# Refining a minibinder against a DUF2188 protein

The target is a DUF2188 domain-containing protein from Luteibacter anthropi.

Target sequence: MSPIFIFYPEINGRSWRVLVSGGKKTEFAKEGQAVAFAMSSAETLKRRGRAVKVFKESLAGHWVQLPIPVSSTQLPLGG

The starting design is a helical minibinder of 72 residues: SPSERVKRYARAYADSGDERVLEELIRIARRFSPADFDNLLIMLRPYIAEAEADGNDDDRRAYSRILDRALA

Folding the sequences together gives this model.
């Protein structure tokens, strides 16, 4: 299983950090940017056959699992 | 919140190596509801992964020890 972690900004920081399993941390100015990057990264790992889960840290310090959109894994012409 | 208190104790343990801080953290964790305990375990894994990515062996070992004690 390949976890992806989205870290809430530190007390004196403003950047959202995304850690992809086996990869580097990447910083973003906005939550939406961090989430989009995490989902793009999850898509890449799923194409490689990896089981993927995305976790986001809340303002309260709790970790919440985010759903990964299924539409990107479905092919309408899957014949 | 319970998650913020645990995060502060974990940071304090990682910074000091003080085993009394670790014991207090475990004492607090034993009073958690199942959901709060699951959040502790979920919280520690990402911080271990972050410490690994940063090459911070001291933090990695400290957070790993907290996880081991919480699961014992």
């Amino acid at each position: 299983m390949s976890p992806i972690f989205i870290f809430y900004p530190e007390i004196n920081g403003r950047s959202w950090r995304v850690l992809v399993s086996g990869g580097k941390k990447t910083e973003f100015a906005k939550e939406g940017q961090a989430v989009a990057f995490a989902m793009s990264s999850a898509e890449t790992l799923k194409r490689r056959g990896r089981a993927v889960k995305v976790f986001k840290e809340s303002l309260a310090g709790h970790w919440v699992q985010l759903p990964i959109p299924v539409s990107s894994t479905q092919l309408p012409l899957g014949g | 919140s319970p998650s913020e208190r645990v995060k502060r104790y974990a940071r304090a343990y990682a910074d000091s190596g003080d085993e009394r801080v670790l014991e207090e953290l475990i004492r607090i964790a034993r009073r958690f509801s199942p959901a709060d305990f699951d959040n502790l375990l979920i919280m520690l894994r990402p911080y271990i992964a972050e410490a690994e990515a940063d090459g911070n062996d001291d933090d990695r070992r400290a957070y790993s020890r907290i996880l081991d004690r919480a699961l014992a």

The site lies mostly on the target's strands. It includes aromatic and aliphatic side chains (F5, F7, L19, F55, W63), basic ones (R17, K24, K25), the acidic E57, and a loop at L59 and A60 that leads into G61 and H62.

All structures here are computed models, and every effect on binding is a prediction from scoring them, not a measurement. Each design is compared with its parent, the best design up to that point.

## M43D

M43D, in the binder's third helix, scores below the starting design. Neither sequence can be placed reliably on the target, so there are no contacts to explain the difference. The starting design remains the parent.

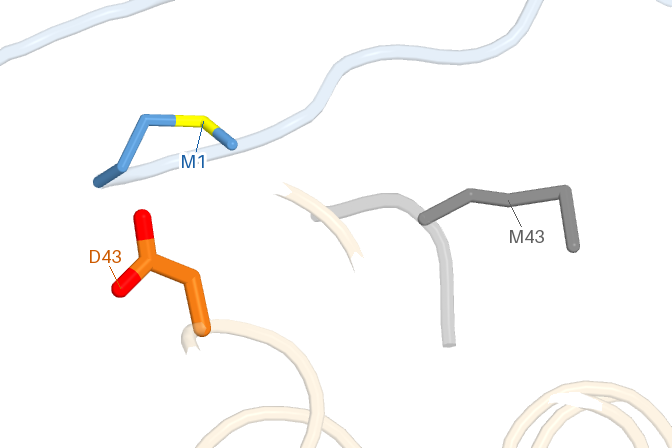
M43D is shown near target M1 with the old binder laid onto the new pose, the old side chain in gray, the new one in orange and the target in blue. The close-ups each come from a single predicted structure, whose polar contacts are dashed; only those that persist from model to model count as bonds in the text.

## S3P+E4L+M43Y

Together, S3P+E4L+M43Y are predicted to strengthen binding. The binder now takes up a defined position. In its first helix, P3 rests against target G61 and H62, and L4 against target A60 and G61. In its third, Y43 meets target W63.

All three new side chains offer nonpolar surface, which plausibly suits this backbone-rich stretch and the neighbouring tryptophan, but none can be credited alone. This design becomes the parent.

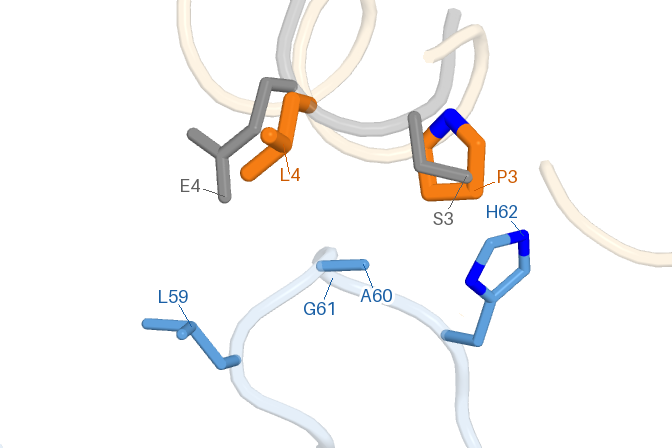
S3P and E4L are shown with target L59, A60, G61 and H62.

## E50D

With E50D, the design ranks lower than the parent. Binder E50, on the third helix, lies against target F7 and K25 and forms salt bridges with target R17 and K25. With aspartate, the binder's placement becomes uncertain. The charge is the same but the side chain is one methylene shorter, which suggests that reach matters here. Glutamate stays.

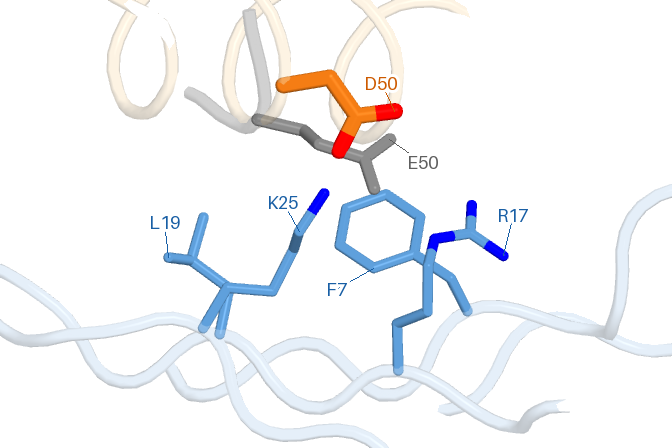
E50D is laid onto the parent's pose beside target F7, R17, L19 and K25.

## P46G

P46G scores far above the parent and is carried forward. In the third helix, proline sits against target F5, F7 and W63, whereas glycine only grazes the two phenylalanines. Elsewhere, binder N39 gains a hydrogen bond to the backbone of target G61 and contact with target W63, and binder A49 reaches target F5. Binder S1 loses its hydrogen bond to the backbone of target A60.

Proline lacks the amide hydrogen that a regular helix needs, so removing it may let this helix settle more comfortably along the strands.

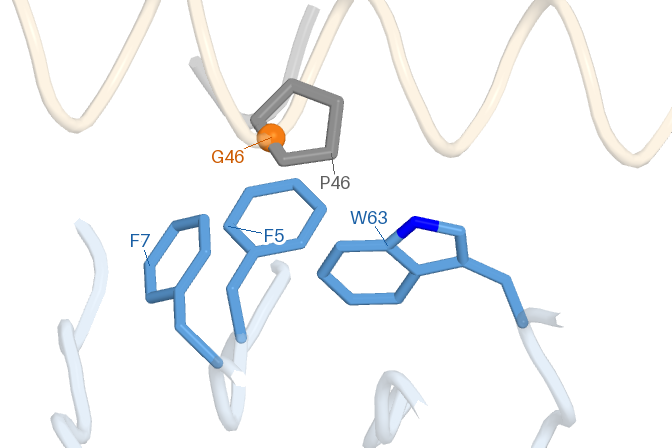
P46G is shown with target F5, F7 and W63.

## R45Y+E50A

The pair R45Y+E50A is predicted to weaken binding greatly and is dropped. In the parent, R45 only brushes target F5, while E50 pairs with target R17 and K25. The variant has no dependable binding position. Alanine removes a charge close to target E10 but cannot make either salt bridge. That loss is a likely cause, though the bulky tyrosine may contribute.

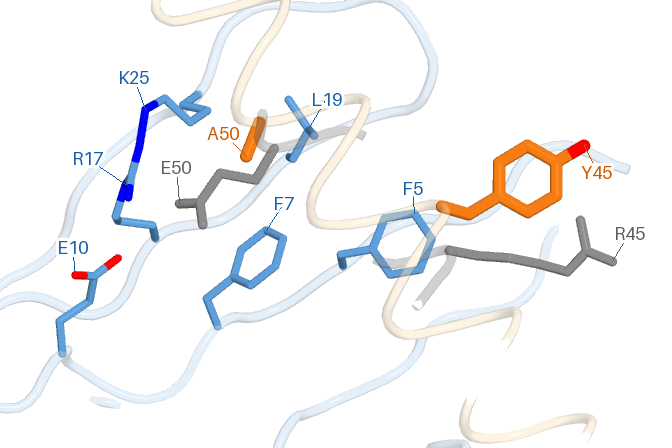
R45Y and E50A are shown with target F5, F7, E10, R17, L19 and K25.

## K7Q

K7Q, in the first helix, ranks lower, so lysine is retained. The lysine makes only glancing contact with target E57 and G61. Glutamine sits against target G61 and hydrogen-bonds to its backbone, and binder L4 gains contact with target A60. However, binder P3 no longer packs against target G61, nor binder N39 against target W63. The new hydrogen bond apparently does not repay these losses or the missing charge.

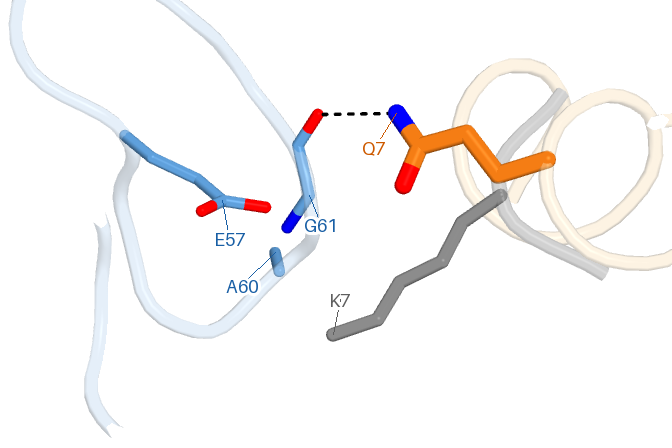
K7Q is shown with target E57, A60 and G61.

## D54N

D54N scores far below the parent and is discarded. Binder D54, on the third helix, forms a salt bridge with target K25, which asparagine reduces to a hydrogen bond. Binder N39 also loses its bond to the backbone of target G61, while binder L4 gains contact with target A60. Since aspartate and asparagine are nearly the same size, the result points to the negative charge.

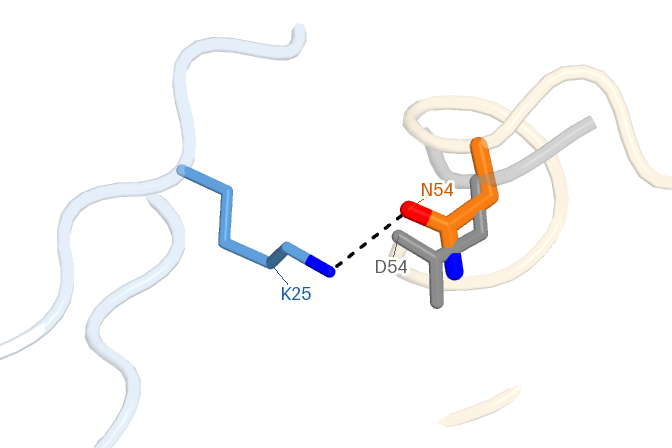
D54N is shown beside target K25.

## K7N+N39Q+E50K

Combining K7N+N39Q+E50K gives a design that ranks far lower, and the parent stands. No reliable complex emerges. Lysine at binder position 50 would face the like charges of target R17 and K25. The longer glutamine might also disturb the hydrogen bonds from binder N39 to the backbone of target G61 and W63. Neither effect can be separated from that of K7N.

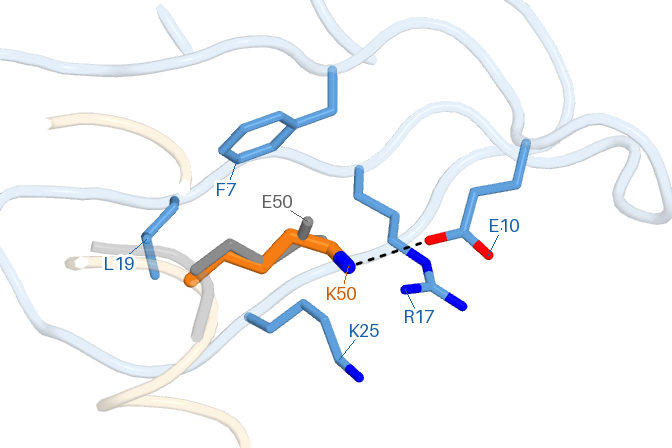
E50K is shown with target F7, E10, R17, L19 and K25.

## E50T

On its own, E50T is predicted to weaken binding sharply, and it is not kept. The binder again lacks a settled position. Threonine is short, uncharged and less suited to a helix, so it probably cannot replace glutamate either against target F7 or between target R17 and K25. Read alongside E50D, this suggests a need for a long acidic side chain.

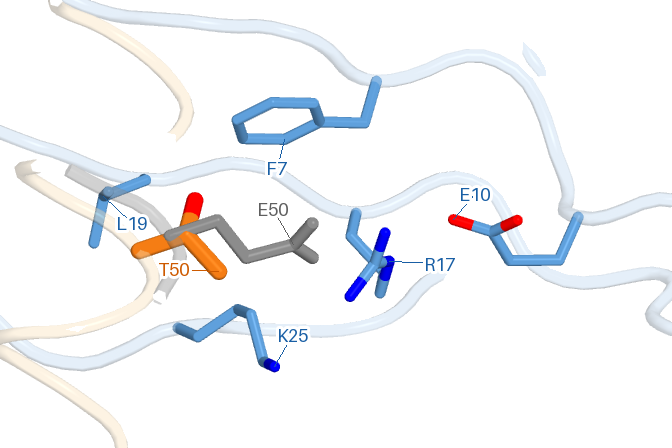
E50T is shown with target F7, E10, R17, L19 and K25.

## I42R+D54N

I42R+D54N scores far below the parent, and both are set aside. Binder I42 nestles against target F55 and W63, an aromatic patch that seems better matched to isoleucine than to a long, charged arginine. The variant cannot be placed with confidence. Because D54N is already very costly alone, this design says little about I42R itself.

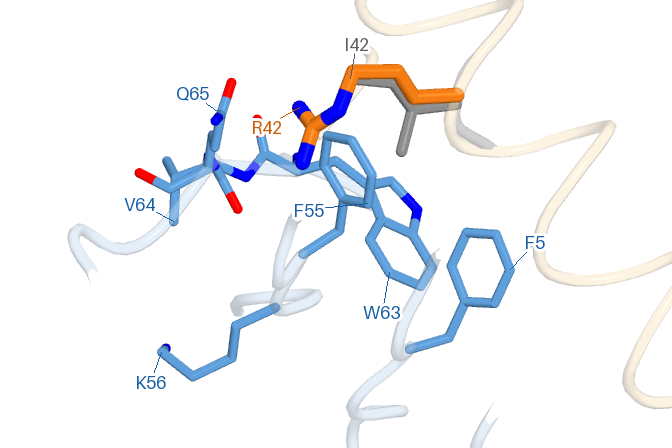
I42R is laid onto the parent's pose among target residues including F5, F55 and W63.

## N39W+A53V+D54H

The triple substitution N39W+A53V+D54H ranks far lower and is dropped. Its binding position is unresolved, so only the parent's contacts offer clues. Tryptophan is unlikely to reproduce the hydrogen bonds from binder N39 to the target backbone, and histidine removes the acid that pairs with target K25. Binder A53 scarcely reaches target L19, and the effect of valine there is unknown.

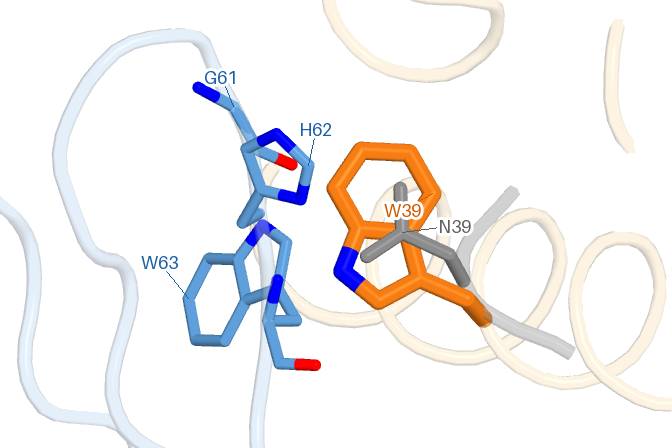
N39W is laid onto the parent's pose beside target G61, H62 and W63.

## N39D+E50V

N39D+E50V is predicted to weaken binding substantially, leaving the parent in place. The models give no trustworthy arrangement. Unlike asparagine, a charged aspartate side chain cannot donate a hydrogen bond to the target backbone, and valine cannot form salt bridges with target R17 and K25. Either change could account for the result.

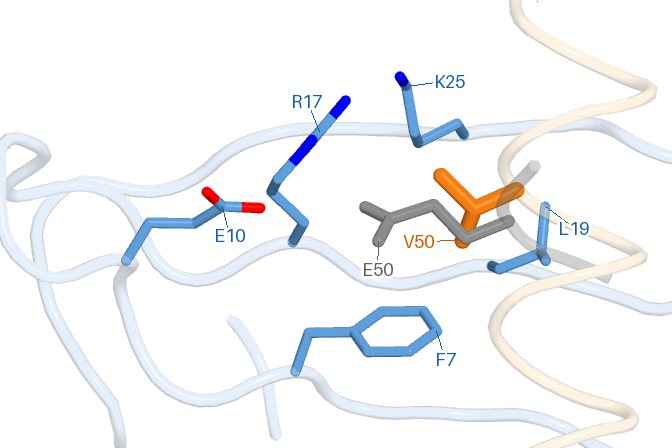
E50V is shown with target F7, E10, R17, L19 and K25.

## L4Y+A49V+A53G

With L4Y+A49V+A53G, the design scores far below the parent, and none of the three is kept. In the parent, L4 shares a backbone hydrogen bond with target A60, A49 sits against target F5, and A53 skims target L19. The variant has no clear placement. Valine might crowd target F5, glycine might loosen the third helix, and tyrosine might fit poorly by the target loop, but the contacts do not distinguish these possibilities.

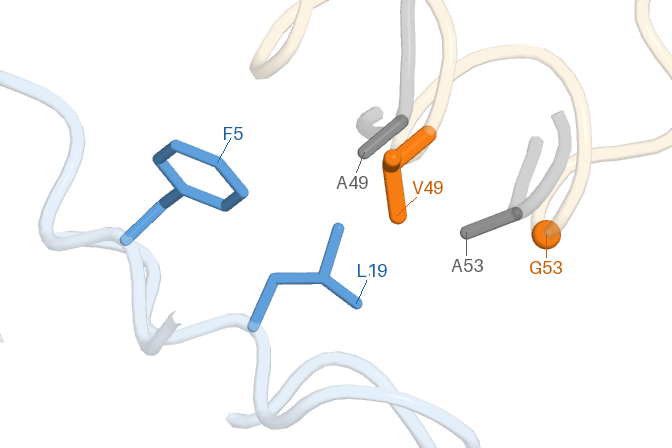
A49V and A53G are shown with target F5 and L19.

## G46A

G46A ranks higher and gives the new parent. Where glycine hardly meets target F5 and F7, alanine's methyl group fits against both and against target W63. Binder L4 gains contact with target A60, although binder N39 loses its bond to the backbone of target G61.

Proline touches the same three rings, so contact alone does not explain the preference. Alanine probably fills the space while also supporting the helix better than proline or glycine.

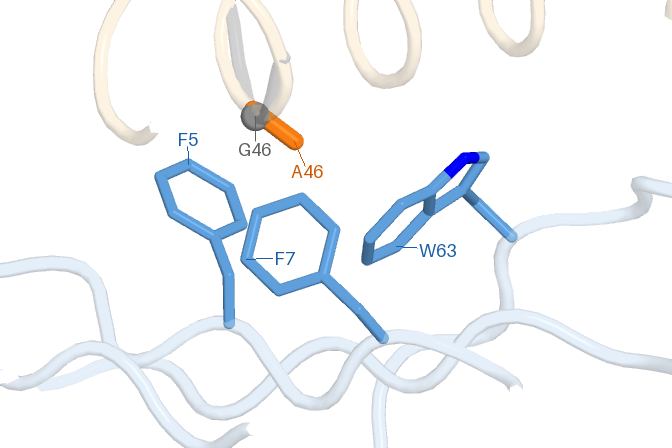
G46A is shown with target F5, F7 and W63.

## N39R

N39R is predicted to weaken binding by a wide margin, so asparagine stays. In this parent, N39 of the third helix lies against target H62 and hydrogen-bonds to the backbone of target W63. Arginine loses that bond and makes only faint contact with either residue. It may be too long to bring its polar end onto the nearby backbone, and its positive charge may also be unsuitable.

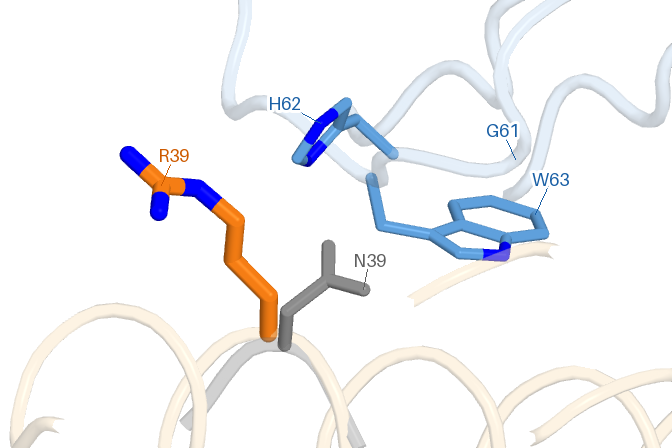
N39R is shown with target G61, H62 and W63.

## Y43M+A53H

Y43M+A53H scores above the parent, and both substitutions are carried forward. Methionine, the original residue at binder position 43, contacts target W63 as tyrosine does. At position 53, alanine only skirts target L19 and G23, whereas histidine lies against target L19, K24 and K25 and hydrogen-bonds to the K25 backbone.

Binder S1 regains its bond to the backbone of target A60, and binder E50 is no longer close to the like-charged target E10. Binder Y47 loses packing against target E57 and W63. Histidine's added reach is an appealing explanation, but the gain belongs to the pair.

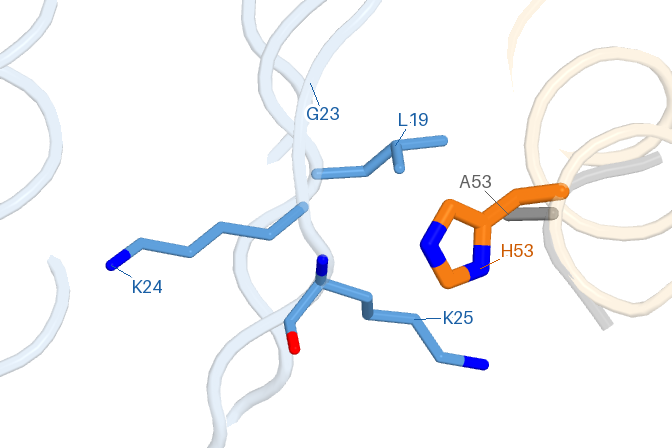
A53H is shown with target L19, G23, K24 and K25.

## N39E+H53A

N39E+H53A ranks about level with the parent, which is retained. Alanine gives up histidine's contacts, leaving only a light touch on target L19. Glutamate at binder position 39 keeps the bond to the backbone of target W63 and the packing against target H62, and adds a hydrogen bond to H62. It loses the bond to target G61 and the packing against W63. The substitutions may offset each other, or each may matter little.

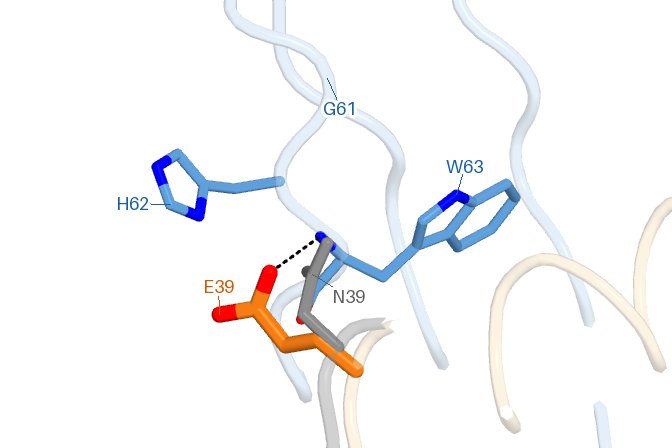
N39E is shown with target G61, H62 and W63.

## The final design

The best design comes from the Y43M+A53H step. Its net substitutions are S3P+E4L+P46A+A53H. It ranks far higher than the starting design and has a confidently predicted interface.

Final sequence: SPPLRVKRYARAYADSGDERVLEELIRIARRFSPADFDNLLIMLRAYIAEAEHDGNDDDRRAYSRILDRALA

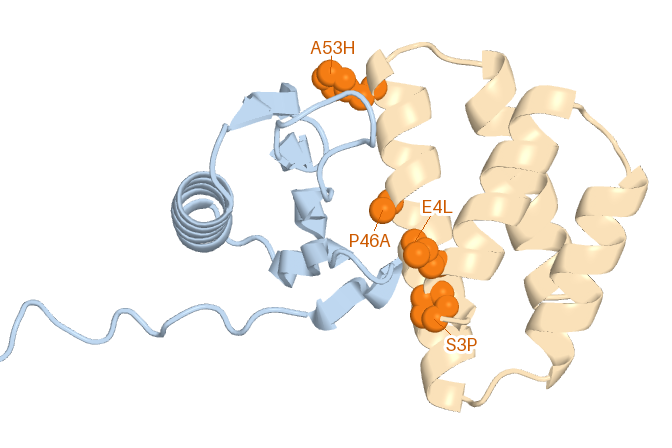
The whole final complex is shown with the target in pale blue, the binder in pale orange and the side chains that differ from the start as orange spheres.

## What this target wants from a binder

The predictions favor a helix that lays nonpolar side chains across target F5, F7, F55 and W63. Binder I42, M43, A46, Y47 and A49 serve this role. Position 46 does best with alanine, ahead of glycine and well ahead of proline, while position 43 accommodates methionine or tyrosine.

Beside that patch, they favor two acids on the binder: glutamate at 50 to reach target R17 and K25, and aspartate at 54 to pair with target K25. Binder position 39 suits a polar side chain that can bond to the backbone of target W63, such as asparagine or possibly glutamate. Binder P3 and L4 by the target loop, and H53 by target L19 and K25, are favored only as parts of combinations.

The clearest things to avoid, by these predictions, are shortening or neutralizing binder E50, removing the charge of D54, and placing arginine at 39 or proline at 46. Binder K7, which pairs with target E57 in the final model, is also better kept than changed to glutamine.